# Designing a minibinder for a Bradyrhizobium helix-turn-helix protein

The target is a helix-turn-helix domain-containing protein from Bradyrhizobium, and the sequence used may be just one domain of it. The binder is a helical miniprotein of 92 residues.

Target sequence: MMRRANEIDGIIGANLRFYRLMREMTQEQLGLAVGLSFQQIQKYEKALNRVAVSTLLDISKALDIPMVLFWTERQSAQSVTLEGREAQLPDAF

Starting binder: SRRLSKQELTNRVLFYLGLIIETRSPRRMRRYLRRAARYLRRLIRETPPGLFARREFERIYAGLRRLIRSRDEDRIREMARAYAEYIKLLSQ

Structure prediction before any mutation:
């Protein structure tokens, strides 16, 4: 299936929010670290503005996250069932 | 208990993170947080030093330790879901 530019911007925005969360940083803290306002960070996360490669590199360094992960889709953990995982575990837990 | 493989340890961390998302019992939530953290510590020990994944597992472990002391159940569920997604990614 072909990727569209909007889709990639959405992936980057979602990942930017995700990895910022993994670093327990607010949008304001990240903005301060890379010389941007929190409003600009917010727009990137919502894919309202495209992130220039140089800006993404600054974000990657500030978050200590390899750049490639920002355009790598993540698998959802929103499963309502644990059947597969439970079948792999001894019942002693 | 017998020694567990890296994959088995990963599955156990993910299992308890999943239970945190689903439970409505604060007591069980804290128990599952502690278990997830203990299995993650074992997974860290089985992950070679210097790998990006090991450093990220260590950050997640520290985060789980902080969540044990939290009273914000909605945040605990949100973080458990996020950590599970990230551990899956790091384990590929």
């Amino acid at each position: 299936m072909m990727r569209r530019a909007n889709e990639i911007d959405g992936i980057i925005g979602a990942n930017l929010r995700f990895y910022r969360l993994m670093r327990e940083m607010t949008q304001e803290q990240l903005g301060l670290a890379v010389g941007l306002s929190f409003q600009q960070i917010q727009k990137y996360e919502k894919a309202l503005n495209r992130v220039a490669v140089s800006t993404l590199l600054d974000i990657s360094k500030a978050l200590d996250i390899p750049m490639v992960l920002f355009w790598t889709e993540r698998q959802s953990a929103q499963s309502v069932t644990l059947e597969g995982r439970e079948a792999q575990l001894p019942d002693a837990f | 208990s017998r020694r567990l493989s890296k994959q088995e340890l990963t599955n156990r961390v993910l299992f308890y993170l999943g239970l945190i998302i689903e439970t409505r019992s604060p007591r069980r939530m804290r128990r599952y947080l502690r278990r997830a953290a203990r299995y993650l510590r074992r997974l860290i020990r089985e992950t070679p030093p210097g790998l990006f994944a090991r450093r990220e597992f260590e950050r997640i472990y520290a985060g789980l330790r902080r969540l044990i002391r939290s009273r914000d159940e909605d945040r605990i569920r949100e973080m458990a879901r996020a950590y599970a997604e990230y551990i899956k990614l790091l384990s590929q």

The site on the target includes a helix running through Arg17, Phe18, Tyr19, Leu21, Met22 and Arg23, with Glu24 just beyond it. It also takes in the region from Asp64 to Leu69 and a C-terminal stretch from Thr72 onward. In the starting design, binder helix 3 faces Arg23 and its neighbours, helix 4 lies across Phe18 and Met22, and helix 1 meets the C-terminal stretch.

Every structure and outcome here is computed, so each verdict comes from a prediction and not an experiment. Each mutant is made from the running best, initially the starting design, and compared with it.

## Helix 3 and the surroundings of target Arg23

The first mutant carries Glu56→Tyr in binder helix 3, and its predicted binding is much weaker. Glu56 forms a salt bridge with target Arg23, whereas with tyrosine the model cannot place the binder with confidence. Losing the negative charge beside that arginine is a plausible cause.

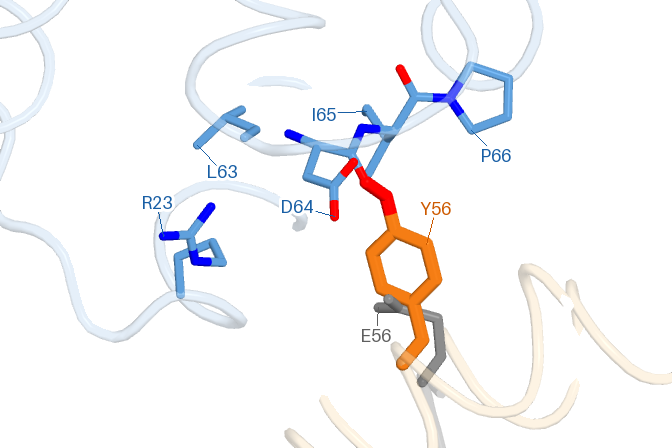
Glu56→Tyr near target Arg23, Asp64 and Pro66, with the old side chain in gray, the new one in orange and target residues in blue. The close-ups each come from a single predicted structure, whose polar contacts are dashed; only those that persist from model to model count as bonds in the text.

Pairing Arg12→Val in helix 1 with Arg59→Tyr in helix 3 gives a predicted loss. Val12 keeps the arginine's contact with target Leu89 and adds Pro90. Tyr59 still rests against target Arg23 but gives up the salt bridge to Asp64, while binder Arg55 now brings its positive charge close to Arg23. Either change could be responsible.

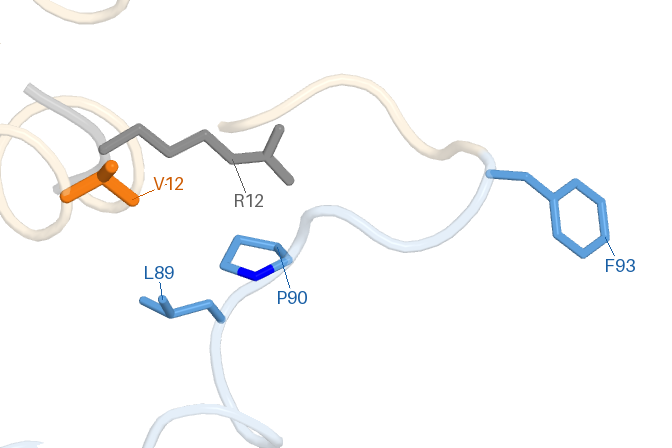
Arg12→Val beside target Leu89, Pro90 and Phe93.

With Glu56→Asp, the binder is far less likely to bind, by the model. Aspartate keeps the salt bridge to target Arg23, so charge alone is not enough here. Elsewhere, binder Glu78 loses target Arg17 and binder Met79 loses target Leu21. The shorter side chain may make the binder sit differently to reach Arg23, though the contacts do not clearly account for so large a drop.

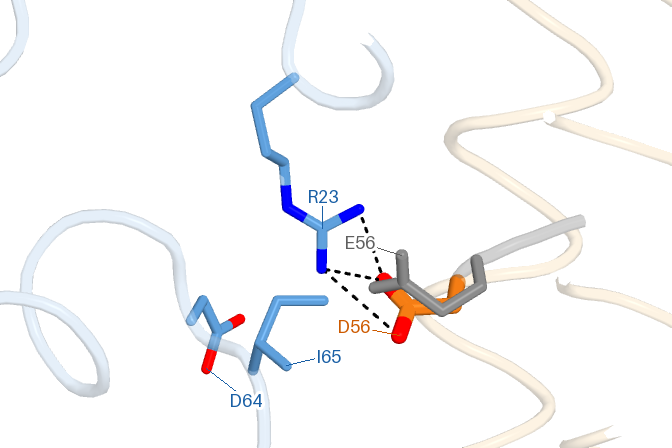
Glu56→Asp with target Arg23, Asp64 and Ile65.

## Helices 3 and 4 across the target's Phe18 helix

Ala82→Leu, in binder helix 4, brings a predicted gain. Alanine only grazes target Phe18, Leu21 and Met22, while leucine settles against them, probably burying nonpolar surface that a methyl group leaves uncovered. The Glu78 and Met79 contacts vanish here too, so losing them need not be costly. This mutant becomes the running best.

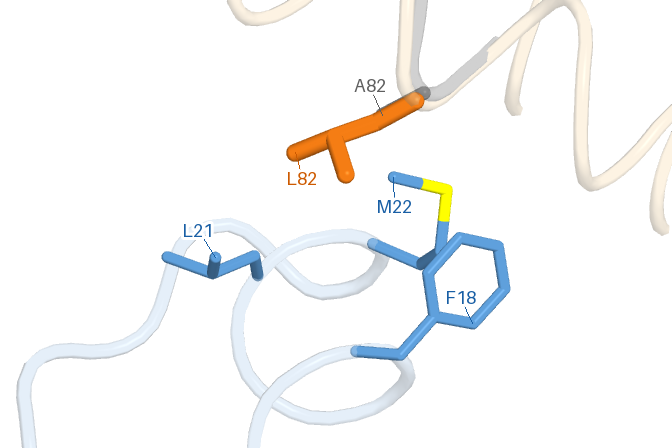
Ala82→Leu facing target Phe18, Leu21 and Met22.

The next mutant combines Glu56→Arg with Glu78→Ile, and the predicted loss is large. Before the changes, Glu56 pairs with target Arg23, and Glu78 in helix 4 only brushes target Arg17 and Leu21. Afterwards the model finds no reliable arrangement of the complex. An arginine facing Arg23 should be repelled, which fits the other results at position 56, but Ile78 may contribute.

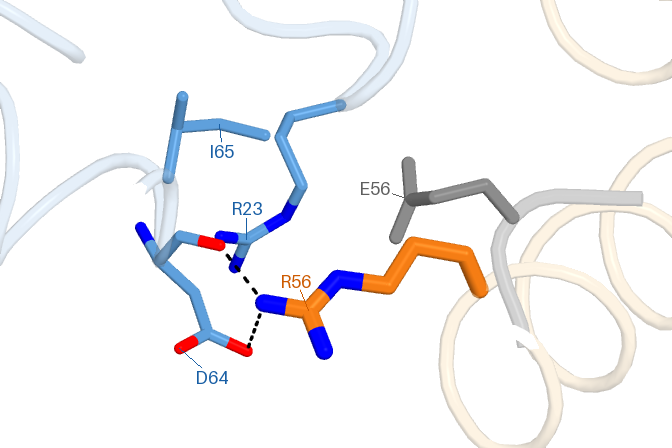
Glu56→Arg near target Arg23, Asp64 and Ile65.

Arg59→Gln together with Met79→Leu weakens predicted binding. Gln59 hydrogen-bonds to target Arg23, removing a like-charge pairing but also the salt bridge to Asp64. Binder Arg55 again approaches Arg23, and it hydrogen-bonds to the Asp64 backbone. In helix 4, Leu79 loses methionine's faint contact with target Leu21 and Met22. Both replacements of Arg59 come with a second change, so its own value stays uncertain.

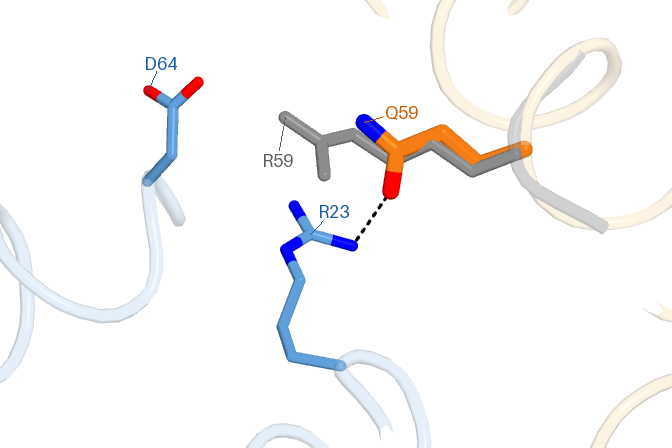
Arg59→Gln beside target Arg23 and Asp64.

When Gly18→Ser in helix 1 accompanies Leu82→Phe, predicted binding falls sharply. Phe82 meets the same target residues as leucine: Phe18, Leu21 and Met22. Ser18 lacks glycine's marginal contact with target Thr81, and binder Phe15 leaves target Leu89. The rigid ring may be too bulky for the patch, or serine may crowd a spot that suits glycine.

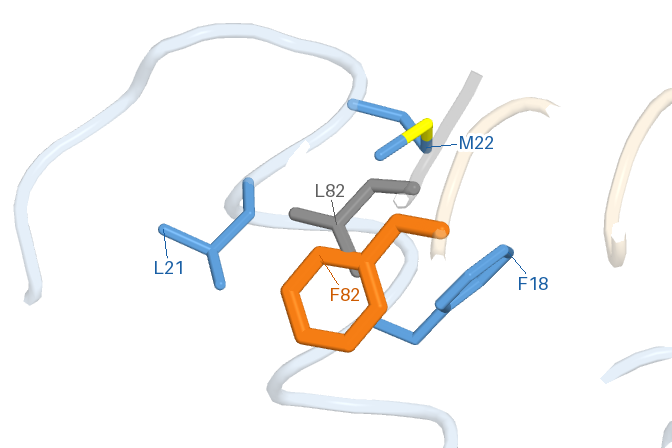
Leu82→Phe against target Phe18, Leu21 and Met22.

Ile76→Val leaves predicted binding essentially unchanged. Neither side chain at this helix 4 position makes a lasting contact with the target, so trimming a methyl group probably matters little. The running best keeps isoleucine.

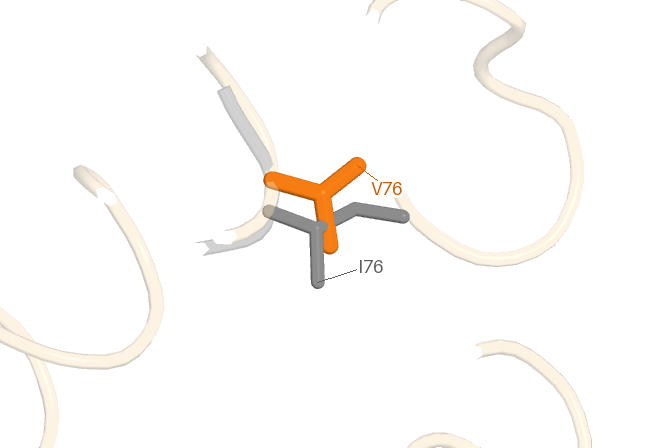
Ile76→Val, with no target residue close enough to be drawn.

A mutant with Phe52→Arg and Leu82→Ala is less likely to bind, by the model. In helix 3, Phe52 covers target Pro66 and Leu69. Arginine keeps Pro66, loses Leu69 and puts a positive charge near target Arg23, while binder Glu56 ends up near the similarly charged target Asp64. Ala82 packs against target Phe18 alone. The return to alanine undoes an earlier predicted gain and could explain the result by itself.

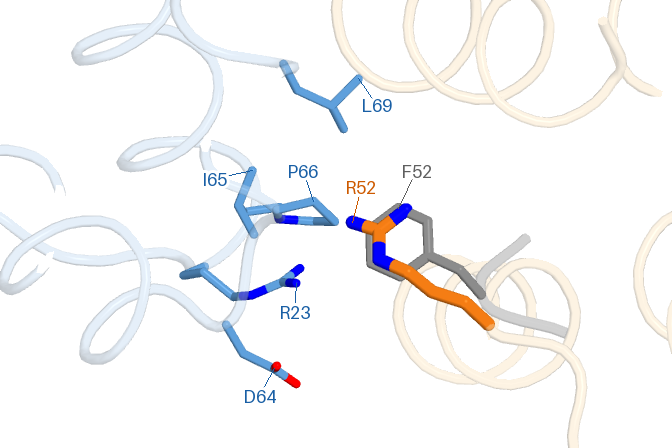
Phe52→Arg near target Arg23, Pro66 and Leu69.

## The binder's helices and the target's C-terminal stretch

Making Ile20→Thr in helix 1 and Arg69→Gly in helix 3 strengthens predicted binding. Neither position holds a steady target contact before or after, but the contacts of helix 1 change. Binder Asn11 now lies against target Ala87, binder Arg12 hydrogen-bonds to target Gln88, and binder Phe15 trades target Leu89 for Gly84. The effect seems indirect, perhaps through how the helices settle, and cannot be assigned to one change. Both are carried into the running best.

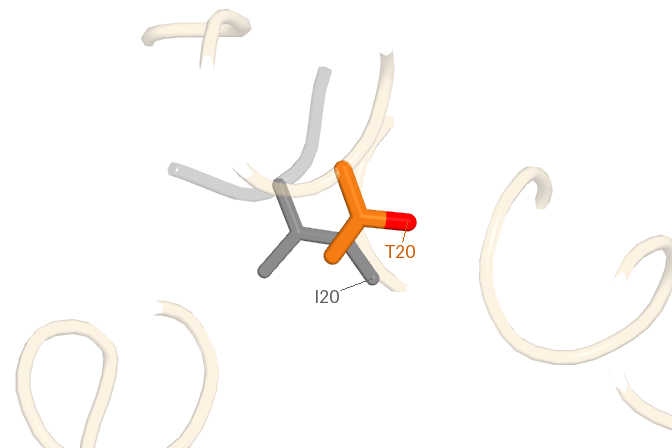
Ile20→Thr, with no target residue near enough to show.

Asn11→Glu and Ile21→Met, both in helix 1, produce a predicted loss. Glu11 drops asparagine's contact with target Ala87, and position 21 moves from skimming target Thr81 to skimming Gln78 and Ser79. The binder shifts on the target: its Phe15 goes from Gly84 back to Leu89, its Arg12 loses Gln88 and its Leu14 loses Val80. This reverses much of the recent helix 1 arrangement, which may be why the mutant falls behind.

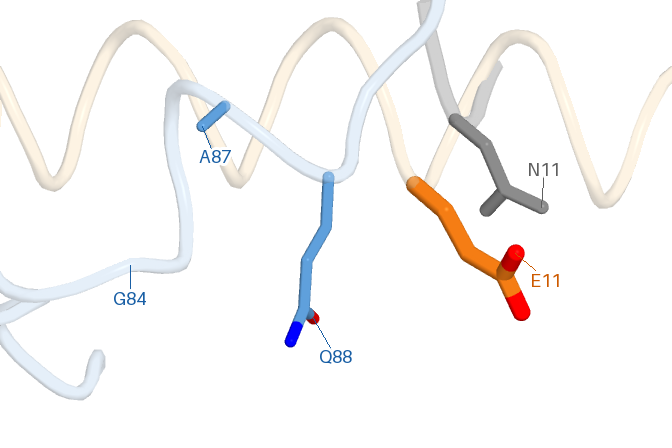
Asn11→Glu near target Gly84, Ala87 and Gln88.

For Tyr83→Phe with Lys88→Arg, both in helix 4, predicted binding is much weaker. Phe83 stays on target Met22, as tyrosine does. Lys88 lies along target Gln75 and Val80 and forms a salt bridge with target Glu83, but arginine makes only glancing contact with Ala77 and Val80. The binder shifts, and helix 1 loses contacts with target Val80, Ala87 and Gln88. Arginine's broader head may fit poorly despite having the same charge, although the missing tyrosine hydroxyl could also matter.

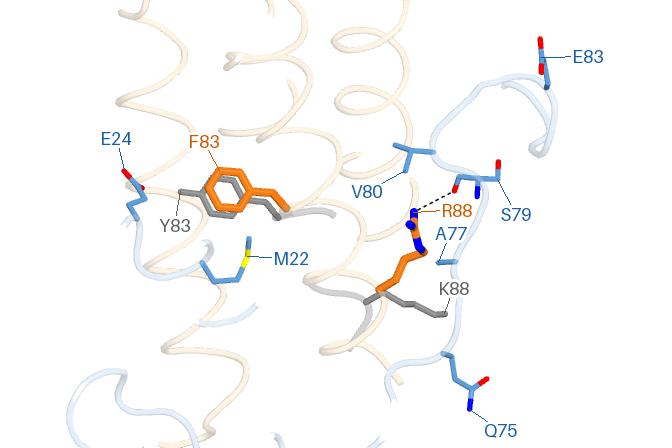
Lys88→Arg and Tyr83→Phe with target Met22, Gln75, Ala77, Val80 and Glu83.

Val13→Ile in helix 1, combined with Arg75→His in helix 4, makes the design more likely to bind, by the model. Position 13 has no consistent target contact either way, and His75 loses arginine's slight contact with target Glu24. The salt bridge from binder Arg59 to target Asp64 also disappears, so that pair is evidently dispensable. The contacts do not explain the predicted gain. Both changes join the running best.

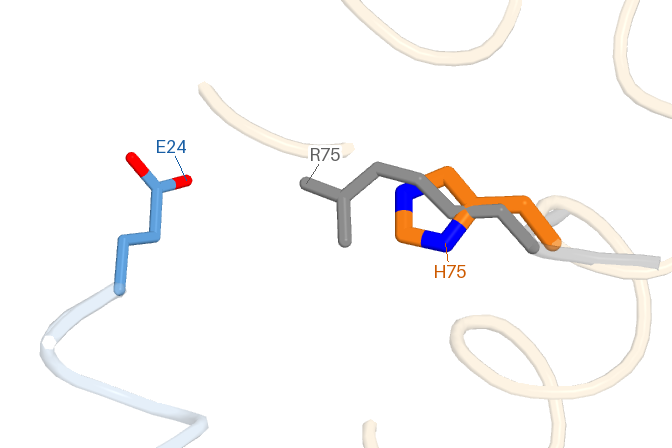
Arg75→His near target Glu24.

Glu22→Asp, in helix 1, makes no real difference to predicted binding. Both acids form a salt bridge with target Arg85. Unlike position 56, this position tolerates the shorter side chain, perhaps because its partner has more freedom to adjust. The running best retains glutamate.

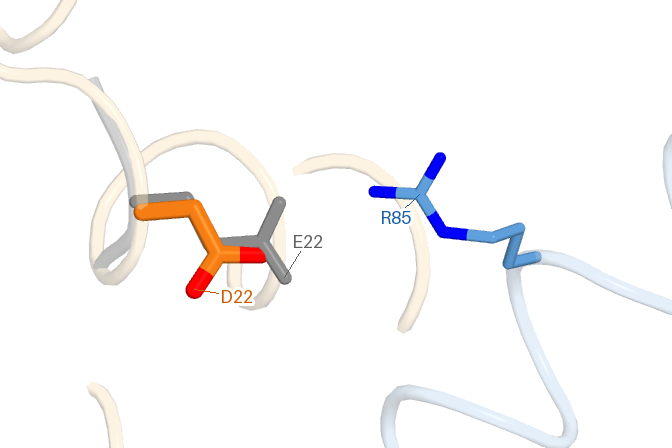
Glu22→Asp beside target Arg85.

A large predicted loss follows Phe15→Ser in helix 1 together with Glu78→Asp in helix 4. In the running best, the Phe15 ring lies over target Gly84, Arg85 and Gln88, whereas the small, polar serine contacts Leu89 instead. Glu78, by now paired with target Arg17 again, loses that salt bridge as aspartate. Binder Asn11 also leaves target Ala87, and binder Glu85 loses target Ser76 and its hydrogen bond to the Ala77 backbone. Removing the ring is the likelier cause, since the Arg17 pair has come and gone before, but the changes are not tested separately.

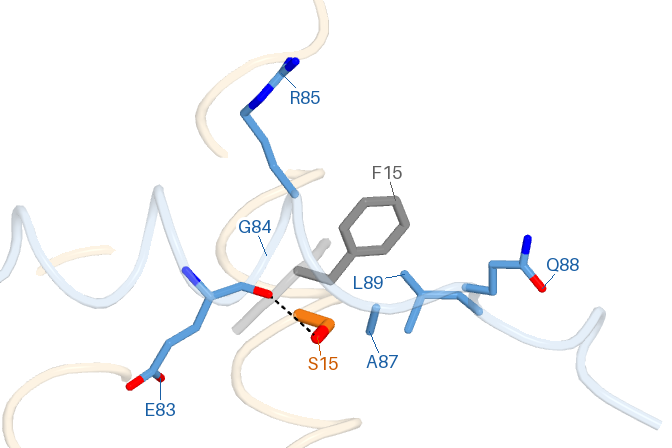
Phe15→Ser near target Gly84, Arg85, Gln88 and Leu89.

Ala84→Ile, in helix 4, leaves the binder much less likely to bind, by the model. Alanine sits lightly beside target Val80 and Thr81, and isoleucine presses on Ala77. With that new contact, binder Lys88 loses its salt bridge to target Glu83, and binder Asn11 and Phe15 lose target Ala87 and Gly84, respectively. The return of binder Arg59's bridge to target Asp64 does not compensate. The branched side chain probably pushes the C-terminal stretch out of place.

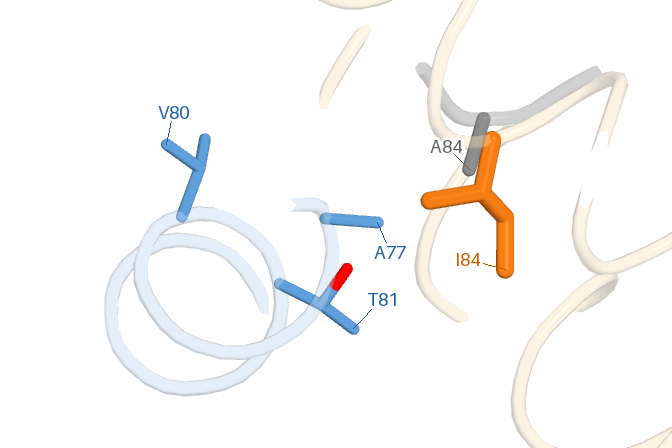
Ala84→Ile beside target Ala77, Val80 and Thr81.

## What this target wants from a binder

The best design overall carries Val13→Ile, Ile20→Thr, Arg69→Gly, Arg75→His and Ala82→Leu. Its predicted binding is much stronger than that of the starting design, and the model is confident in its interface.

Final binder: SRRLSKQELTNRILFYLGLTIETRSPRRMRRYLRRAARYLRRLIRETPPGLFARREFERIYAGLRRLIGSRDEDHIREMARLYAEYIKLLSQ

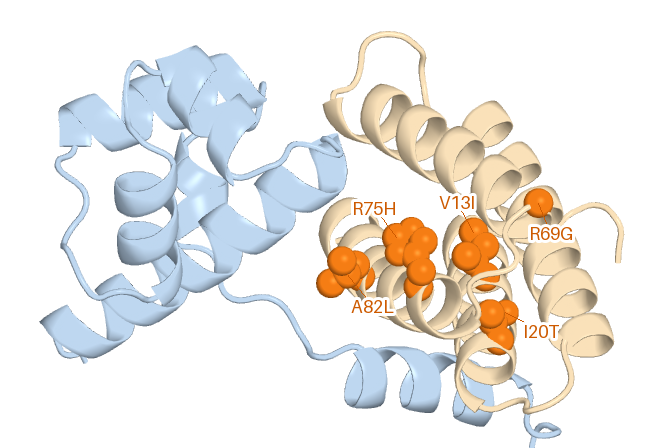
The whole final complex, with the target in pale blue, the binder in pale orange and the side chains that differ from the start as orange spheres.

The predictions favor nonpolar coverage of target Phe18, Tyr19, Leu21 and Met22, supplied by binder Leu82, Tyr83 and Tyr86. Leucine at 82 is the only predicted gain traced to a single change. On helix 3 they favor glutamate at 56 opposite target Arg23, since even aspartate fares badly. Binder Phe52 on target Pro66 and Leu69, and Arg59 beside target Arg23, look worth keeping, though both are tested only in paired changes.

Along the target's C-terminal stretch, the predictions favor a small residue at binder position 84 and accept either acid at 22, facing target Arg85. With less certainty, they favor binder Phe15 over target Gly84, Asn11 against target Ala87 and Lys88 paired with target Glu83. Binder Glu85 with target Arg74, and Arg66 with target Glu24, form further salt bridges that are never directly tested.

The predictions argue against replacing binder Glu56, adding bulk at 84, or assuming that a swap which preserves charge is safe. An added contact is no guarantee of a predicted gain, and positions that make little or no contact with the target can still affect the outcome.